# Substitutions in an antibody Fv modelled against an Azospira STAS domain protein

The site on this STAS domain-containing protein from Azospira posed a problem of mixed chemistry. Its largely helical surface set leucines and a tyrosine among glutamines and charged residues, so an antibody had to cover nonpolar patches while accommodating the polar groups beside them. None of these antibodies was made or assayed; all structures and binding effects were computed.

Target sequence: MEMKTHSADGVMHLALQGEFTIYDAGIKDELLALCAGPRVEIDLSQVNEIDSVGVQLLLLVLRQAQMQQRSLRLVALHPAVNTMFELYDLHQTFGLDNNGELPS

Starting Fv: VH: EVQLLESGGGLVQPGGSLRLSCAASGLSLRDSMFTWVRQAPGKGLEWVSGIVGRGGYTYYADSVKGRFTISRDNSKNTLYLQMNSLRAEDTAVYYCAKIDFLSFTLAYWGQGTLVTVSS VL: DIQMTQSPSSLSASVGDRVTITCRSSQGKISILAWYQQKPEKAPQSLIYADDFLQSGVPSRFSGSGSGTDFTLTISNLQPEDFATYYCQQENKFRWTFGGGTKVEIK

Backbone model:
Amino acid sequence: MEMKTHSADGVMHLALQGEFTIYDAGIKDELLALCAGPRVEIDLSQVNEIDSVGVQLLLLVLRQAQMQQRSLRLVALHPAVNTMFELYDLHQTFGLDNNGELPS
Amino acid sequence: EVQLLESGGGLVQPGGSLRLSCAASGLSLRDSMFTWVRQAPGKGLEWVSGIVGRGGYTYYADSVKGRFTISRDNSKNTLYLQMNSLRAEDTAVYYCAKIDFLSFTLAYWGQGTLVTVSS
Amino acid sequence: DIQMTQSPSSLSASVGDRVTITCRSSQGKISILAWYQQKPEKAPQSLIYADDFLQSGVPSRFSGSGSGTDFTLTISNLQPEDFATYYCQQENKFRWTFGGGTKVEIK
């Protein structure tokens, strides 16, 4: 799994690519550090496989953002991620509609 | 307030059957993950079975697969464990537990119900 | 199947001691680890999540650490209420695995 970043207008944009699974558990501290700013957007449109470890890491980032009153948004979901979110019923938890999109 | 209450435990002979119930209050079973975890007297925790998500996908420990069935009735907000072909090693306190997704831990537990398999 | 090996199985300690409990996975890499506390005749309670994050209300004398296949729960300045059994736990592919437990007894 690869992570690409850029900052614009006070927003950290993080794009994840590849498989986000048990074999990525070691990225926890790096992921948290990249998401430590006041406004973070994560693009998951290129994450073609995810398991419960990937889900757990996303929930951890969300919990830390909520505890620090920071903004976290998931801006796009690959169909594999959307299927996993439906299985765990997580769309509303991340502020997404049932199609995995941000409401206006 | 979230509460989970197990019932249906008791004494049963080897080869017998028993159905455990877990009544939930303060939460809905429909959209979450629930598990059964057991603990033999003086022993550690053993995960038994889980049911996850809106689709109700079920999972089992190898030790109970084919003998136990987890299910839920969303209209009664109740989780079940049907236990068939019971063995002495199934003797334990059975807990139902609910995940807290933000921590991804079993954060809500019932008080347990004792199942004794003995001739 | 994933095996979780916890050591020691029991230990005796005094109030004020520092105790360390280890948890090892049979896999080459462990998933995200949680720790639970269980007092006699009570259901377990969640203590630490995501390797080293304290659940709400858990005193700071508890800490988690570790990486790869080896993880540690440390209790600094042991208090009377800390005498309990501790379990590590991981989840993979919707299967929940607990360690064998570590009983912490008052000396």
């Amino acid at each position: 799994m690869e992570m690409k970043t850029h900052s614009a207008d006070g927003v950290m944009h993080l794009a994840l690519q590849g498989e986000f699974t048990i074999y990525d558990a070691g990225i926890k501290d790096e992921l948290l550090a990249l998401c430590a700013g006041p406004r973070v957007e994560i693009d998951l449109s290129q994450v073609n496989e995810i398991d419960s470890v990937g889900v757990q890491l996303l929930l951890l980032v969300l919990r830390q953002a909520q505890m620090q009153q920071r903004s976290l948004r998931l801006v796009a979901l690959h169909p594999a991620v959307n299927t996993m979110f439906e299985l765990y019923d997580l769309h509303q938890t991340f502020g997404l509609d049932n199609n995995g999109e941000l409401p206006s | 307030e979230v509460q989970l209450l197990e019932s249906g435990g008791g004494l049963v002979q080897p080869g017998g059957s028993l159905r455990l119930s877990c009544a939930a209050s303060g939460l809905s079973l429909r959209d979450s993950m629930f598990t059964w975890v057991r603990q033999a007297p003086g022993k550690g925790l053993e995960w038994v079975s889980g049911i996850v998500g809106r689709g109700g996908y079920t999972y089992y420990a190898d030790s109970v697969k084919g003998r136990f069935t987890i299910s839920r009735d969303n209209s009664k907000n109740t989780l079940y464990l049907q236990m068939n072909s019971l063995r002495a090693e199934d003797t334990a306190v059975y807990y139902c537990a609910k995940i807290d997704f933000l921590s991804f831990t079993l954060a809500y537990w019932g008080q347990g119900t004792l199942v004794t398999v003995s001739s | 199947d994933i095996q979780m090996t916890q050591s020691p199985s029991s230990l005796s300690a005094s109030v004020g001691d520092r105790v360390t409990i280890t948890c090892r996975s049979s896999q080459g890499k462990i998933s995200i680890l949680a720790w639970y506390q269980q007092k006699p005749e009570k259901a377990p309670q969640s203590l630490i999540y995501a390797d080293d994050f304290l659940q709400s209300g858990v005193p700071s004398r508890f800490s988690g650490s570790g990486s790869g296949t080896d993880f540690t729960l440390t209790i600094s300045n042991l208090q009377p209420e800390d005498f309990a059994t501790y379990y590590c736990q991981q989840e993979n592919k919707f299967r929940w695995t607990f360690g064998g437990g570590t009983k912490v007894e008052i000396k």

Residues were numbered sequentially along each chain, not by an antibody convention. Each mutant was built on and compared with the current lead, initially the starting Fv, and its substitutions were carried forward only if it became the new lead.

## 1. Heavy F104L

Heavy F104L greatly reduced predicted binding. In CDR-H3, the phenylalanine had packed against target Q56, L59 and Y88; leucine no longer reached L59. Heavy F101 also lost target L59, and light E91 lost its hydrogen bond to target Q56. The broad ring probably filled this space and supported neighbouring contacts.

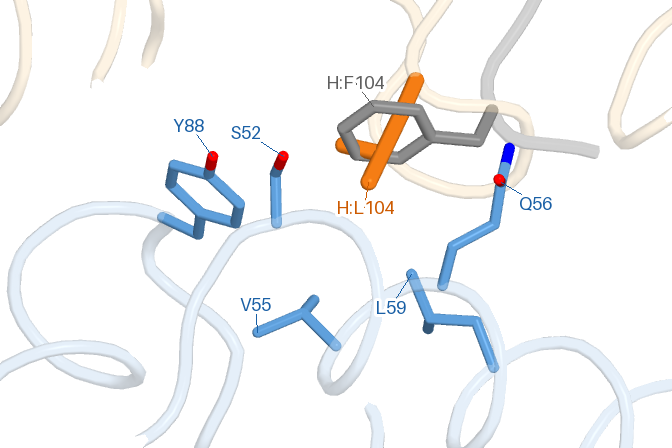
Heavy F104L near target Q56, L59 and Y88, with the old side chain gray, the new one orange and target residues blue. Each close-up shows one of several predicted models, with close polar atoms joined by dashes; the text counts only contacts that most of the models share.

## 2. Light Q55D + E91N

Predicted affinity was lower with light Q55D + E91N. Light D55 in CDR-L2 turned a marginal contact with target R63 into a salt bridge. In CDR-L3, light N91 kept hydrogen bonding to target Q56 but not S52, which instead bonded to the light K93 backbone. The new salt bridge was not enough, and neither substitution could be blamed individually.

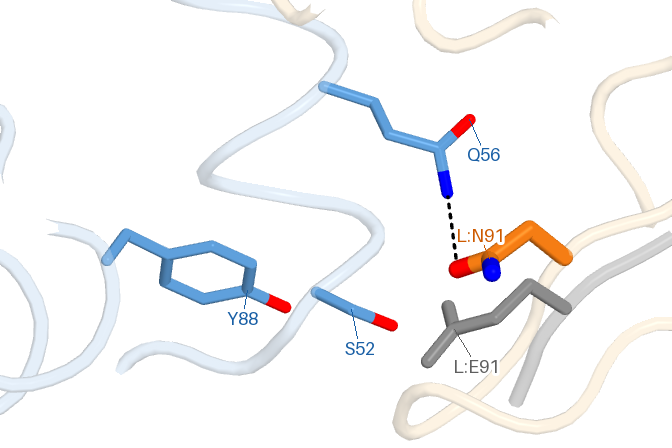
Light E91N with target S52, Q56 and Y88.

## 3. Light I32Y

Light I32Y left predicted binding essentially unchanged. The CDR-L1 isoleucine had packed on target Q56 and L57. Tyrosine extended this to target A25, K28 and V53 and hydrogen-bonded to the A25 backbone. Losses may have offset these gains: light D51 parted from target K28, light F53 from target Q64, and light E91 lost its bond to target Q56.

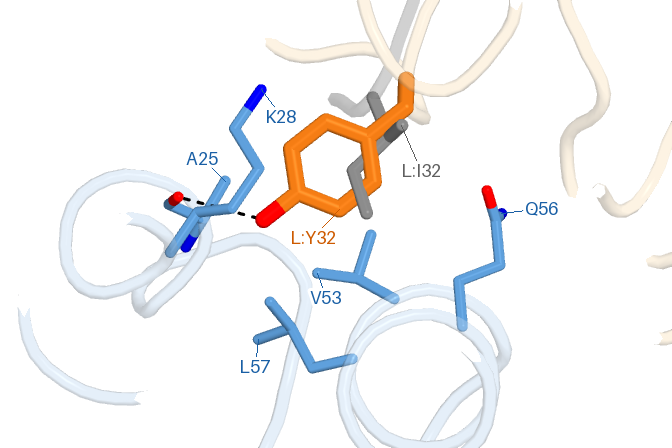
Light I32Y among target A25, K28, V53, Q56 and L57.

## 4. Light I32H

Computed binding fell sharply with light I32H. The model could not place this mutant reliably, so its contacts remained unknown. Histidine may have been too polar for the patch around target L57, offering less nonpolar surface than isoleucine or tyrosine.

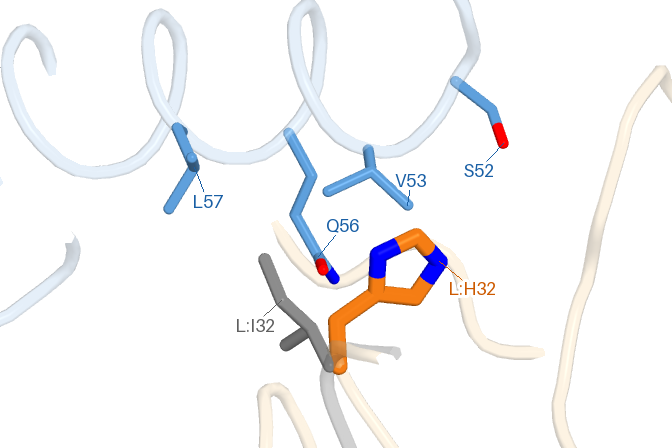
Light I32H beside target V53, Q56 and L57.

## 5. Heavy F101Y + L102Q

Heavy F101Y + L102Q had no clear effect on predicted affinity. In CDR-H3, heavy Y101 kept packing on target L90 but traded packing on L59 and Y88 for a hydrogen bond to the Y88 backbone. Heavy Q102 lost target L62, stayed against R63 and bonded to it through its own backbone. The polar gains apparently balanced the lost packing.

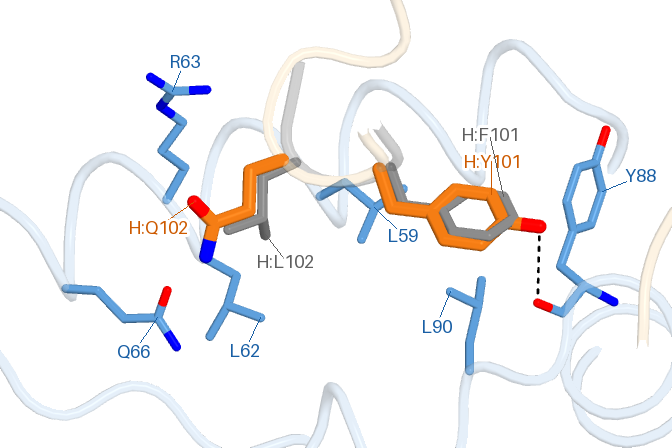
Heavy F101Y + L102Q with target L59, L62, R63, Y88 and L90.

## 6. Heavy S103H + light F94Y

Heavy S103H + light F94Y was expected to reduce affinity substantially. Heavy H103 packed on and hydrogen-bonded to target R63, which serine had only grazed, while light Y94 kept the CDR-L3 packing on target L87 and Y88. However, heavy D100 lost its salt bridge to target R63, heavy F101 lost target L59 and light Y49 lost target L60. Histidine may have crowded this region, or the added hydroxyl may have suited its nonpolar surroundings poorly; the pair did not distinguish these causes.

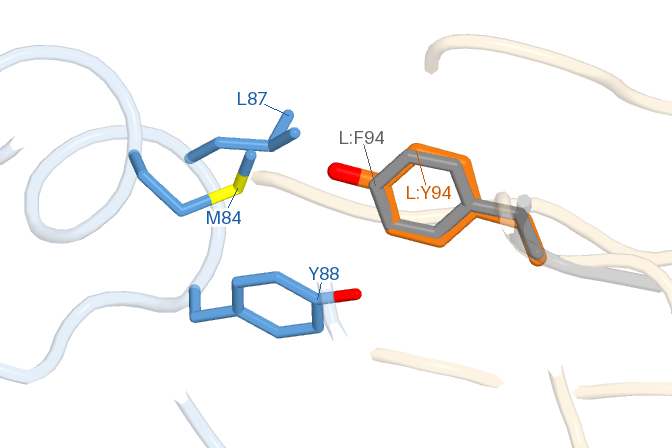
Light F94Y near target M84, L87 and Y88.

## 7. Light I32L

Light I32L improved predicted binding and became the current lead. Leucine packed on target Q56 and L57 just as isoleucine had, so the contacts did not explain the gain. Its different branching may have fitted better while keeping the position nonpolar and compact.

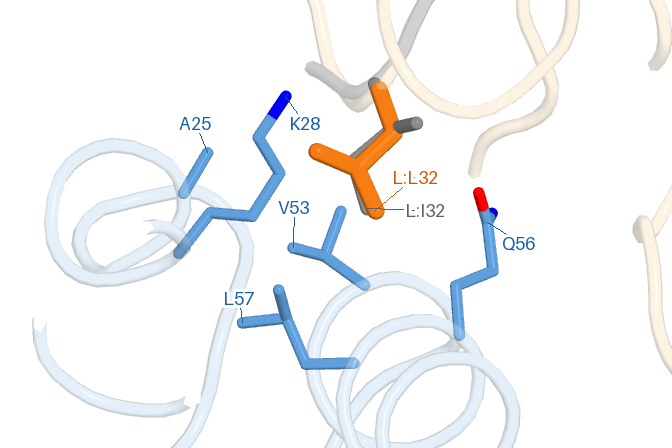
Light I32L with target V53, Q56 and L57.

## 8. Light Y49T

Computed binding went down with light Y49T. This framework tyrosine had packed on target L60 and R63 and hydrogen-bonded to R63; threonine, evidently too short, made only glancing contacts. Light F53 gained target R63 but lost target L32, light A50 lost target L60, and the salt bridge from light D51 to target K28 disappeared.

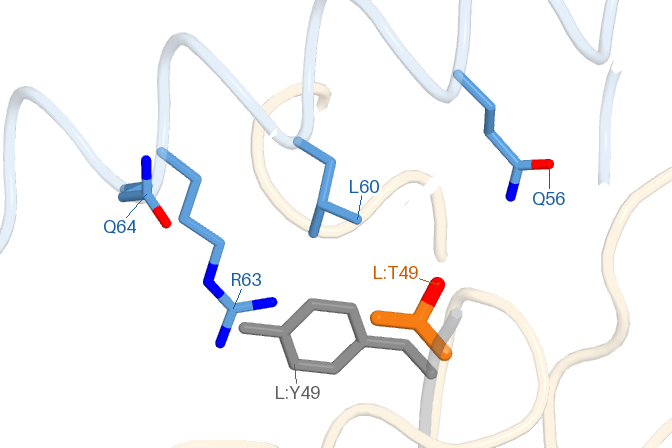
Light Y49T near target Q56, L60, R63 and Q64.

## 9. Heavy D31E

Predicted affinity stayed about level with heavy D31E. The CDR-H1 aspartate had sat close to the like-charged target D89, whereas glutamate only brushed it. Any relief of repulsion seemed too small to matter.

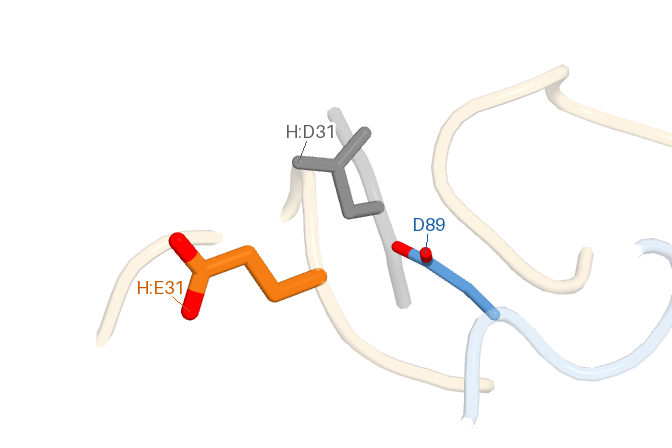
Heavy D31E beside target D89.

## 10. Heavy F101I + light K93N

Heavy F101I + light K93N gave higher predicted affinity, and both entered the current lead. Heavy I101 kept packing on target L59 and L90 but gave up Y88. Light N93 in CDR-L3, like the lysine, scarcely contacted target S52. A better aliphatic fit or removal of the positive charge could have helped, but no new contact explained the gain and neither substitution was examined alone.

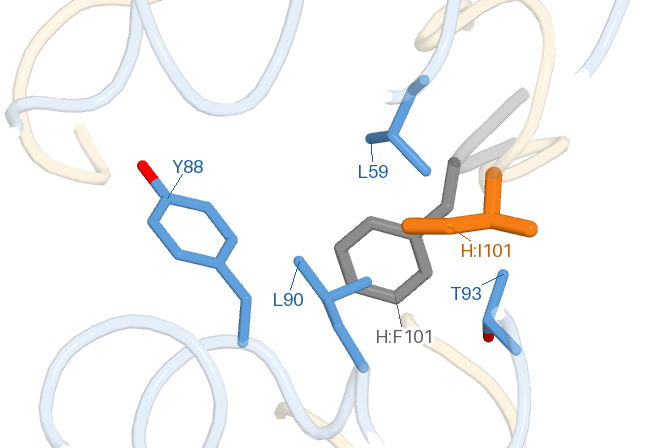
Heavy F101I with target L59, Y88, L90 and T93.

## 11. Light N92Y

Light N92Y was expected to enhance affinity and was carried forward. The CDR-L3 asparagine had made little contact with target I22 and S52. Tyrosine packed on target I22, D51 and V53 and hydrogen-bonded to D51, while light N93 gained a bond to the target S52 backbone. A ring with a polar tip appeared well matched to this underused, mixed patch.

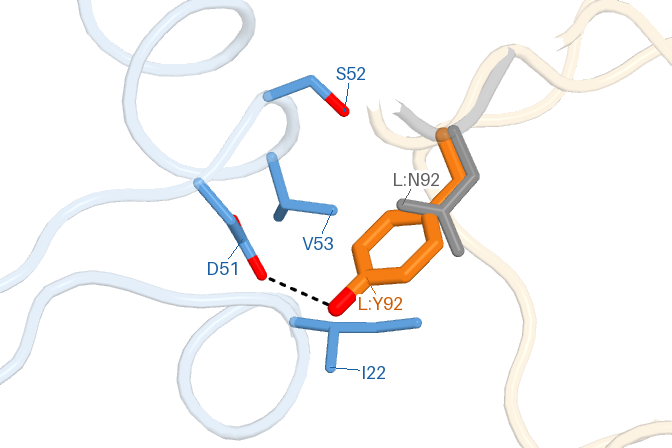
Light N92Y among target I22, D51, S52 and V53.

## 12. Heavy L102V + light K29R

Predicted binding was reduced by heavy L102V + light K29R. The shorter heavy V102 kept target R63 but lost L62, while light R29 in CDR-L1 packed on target I22 and Y23 as lysine had. The lost packing was a plausible but unproven cause: the mutant with heavy Q102 had also lost it without penalty, though alongside new hydrogen bonds.

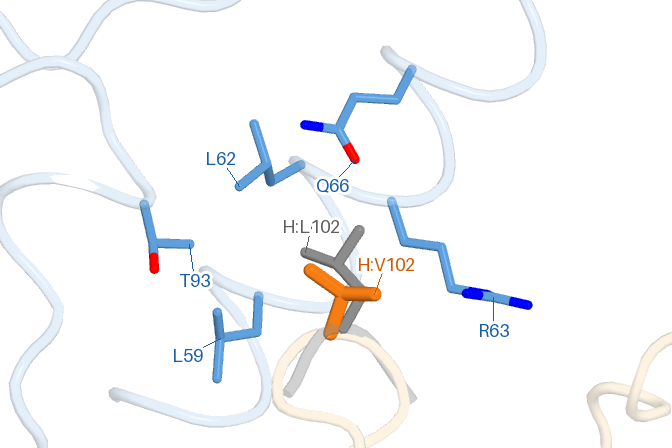
Heavy L102V near target L59, L62 and R63.

## 13. Light R95I

With light R95I, computed binding hardly moved. Neither side chain at this CDR-L3 position made lasting contact with the target. A hydrogen bond appeared elsewhere, from heavy Y57 to target E86, without evident benefit.

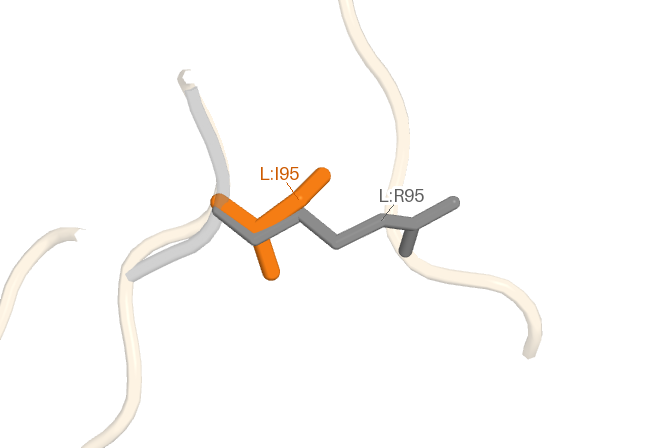
Light R95I, with no target residue near enough to be drawn.

## 14. Heavy S103T

Heavy S103T was neutral for predicted affinity. Threonine packed on target R63 where serine had grazed it, but heavy D100 lost its salt bridge to that arginine, as it had with histidine here. The effects may have cancelled, suggesting that losing this bridge did not alone explain the large drop in mutant 6.

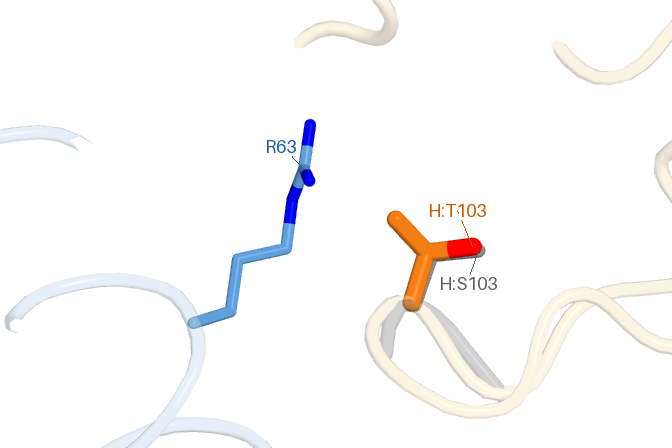
Heavy S103T beside target R63.

## 15. Light D52S

Predicted binding was largely unchanged by light D52S. In CDR-L2, serine gave up a salt bridge to target K28 but also removed a negative charge near target D29, and light Y49 gained a hydrogen bond to target Q64. Attraction and repulsion at this position probably came close to cancelling.

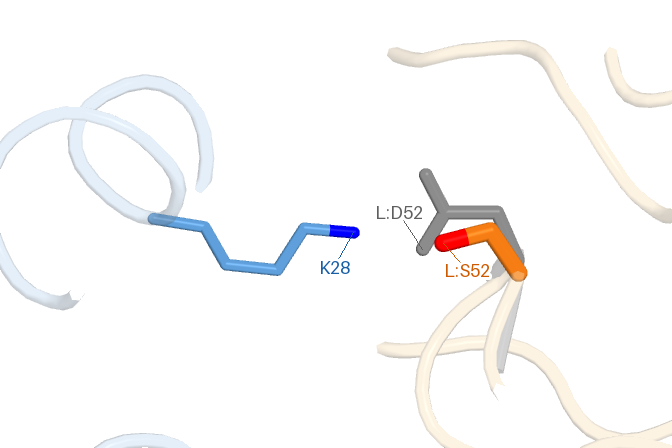
Light D52S next to target K28.

## 16. Heavy G55N

Computed binding went up with heavy G55N, which became the current lead. The CDR-H2 glycine had made no persistent contact, whereas asparagine hydrogen-bonded to the backbone of target E86 and L87, plausibly by donating to carbonyls near the helix end. Light E91 gained packing on target Y88 and light N93 another bond to target S52, although heavy Y57 lost target L87.

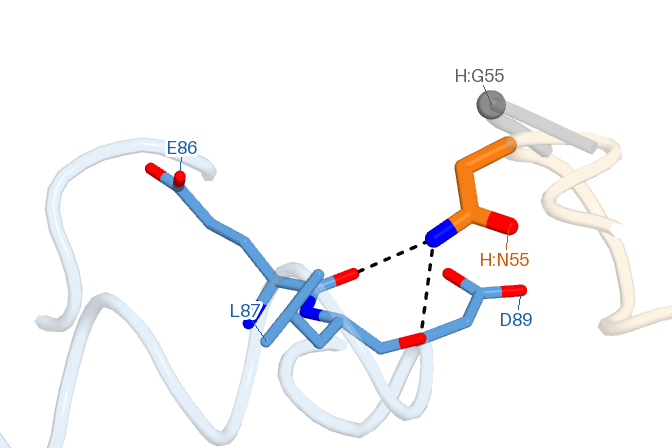
Heavy G55N with target E86, L87 and D89.

## Final design and requirements of the site

The best design combined heavy G55N + F101I with light I32L + N92Y + K93N. Its predicted binding was far stronger than that of the starting Fv, and its interface was modelled with confidence.

Final Fv: VH: EVQLLESGGGLVQPGGSLRLSCAASGLSLRDSMFTWVRQAPGKGLEWVSGIVGRNGYTYYADSVKGRFTISRDNSKNTLYLQMNSLRAEDTAVYYCAKIDILSFTLAYWGQGTLVTVSS VL: DIQMTQSPSSLSASVGDRVTITCRSSQGKISLLAWYQQKPEKAPQSLIYADDFLQSGVPSRFSGSGSGTDFTLTISNLQPEDFATYYCQQEYNFRWTFGGGTKVEIK

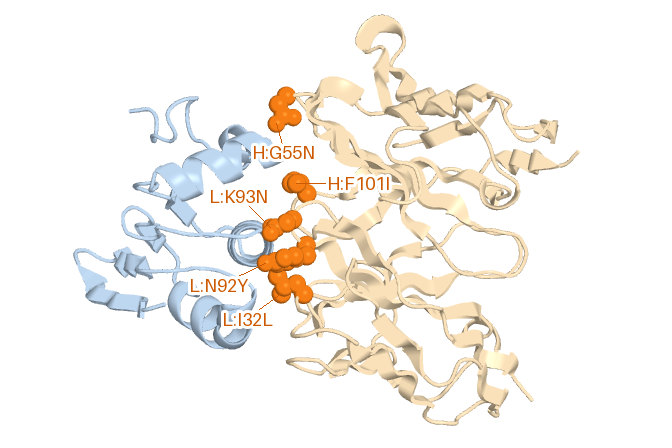
The final complex, with the target pale blue, the Fv pale orange and side chains differing from the start as orange spheres.

The predictions favored large aromatics at the centre: heavy F104 against target Q56, L59 and Y88, and light Y49 against target L60 and R63. Around them they favored aliphatic side chains, namely light L32 at target L57 and, on evidence from paired substitutions only, heavy I101 and L102 at target L59, L90 and L62. Light F53 and F94 completed the nonpolar cover over target L32, L60, L87 and Y88.

At the edges, the predictions favored side chains that reached unused partners: light Y92 for target I22, D51 and V53, and heavy N55 for the target E86 and L87 backbone. The final model also retained acidic residues opposite target K28 and R63 and hydrogen bonds from light E91 to target S52 and Q56, although individual salt bridges were poor guides to the outcome.

The predictions argued against shrinking heavy F104 or light Y49, placing histidine at light position 32, and adding contacts at the expense of established ones.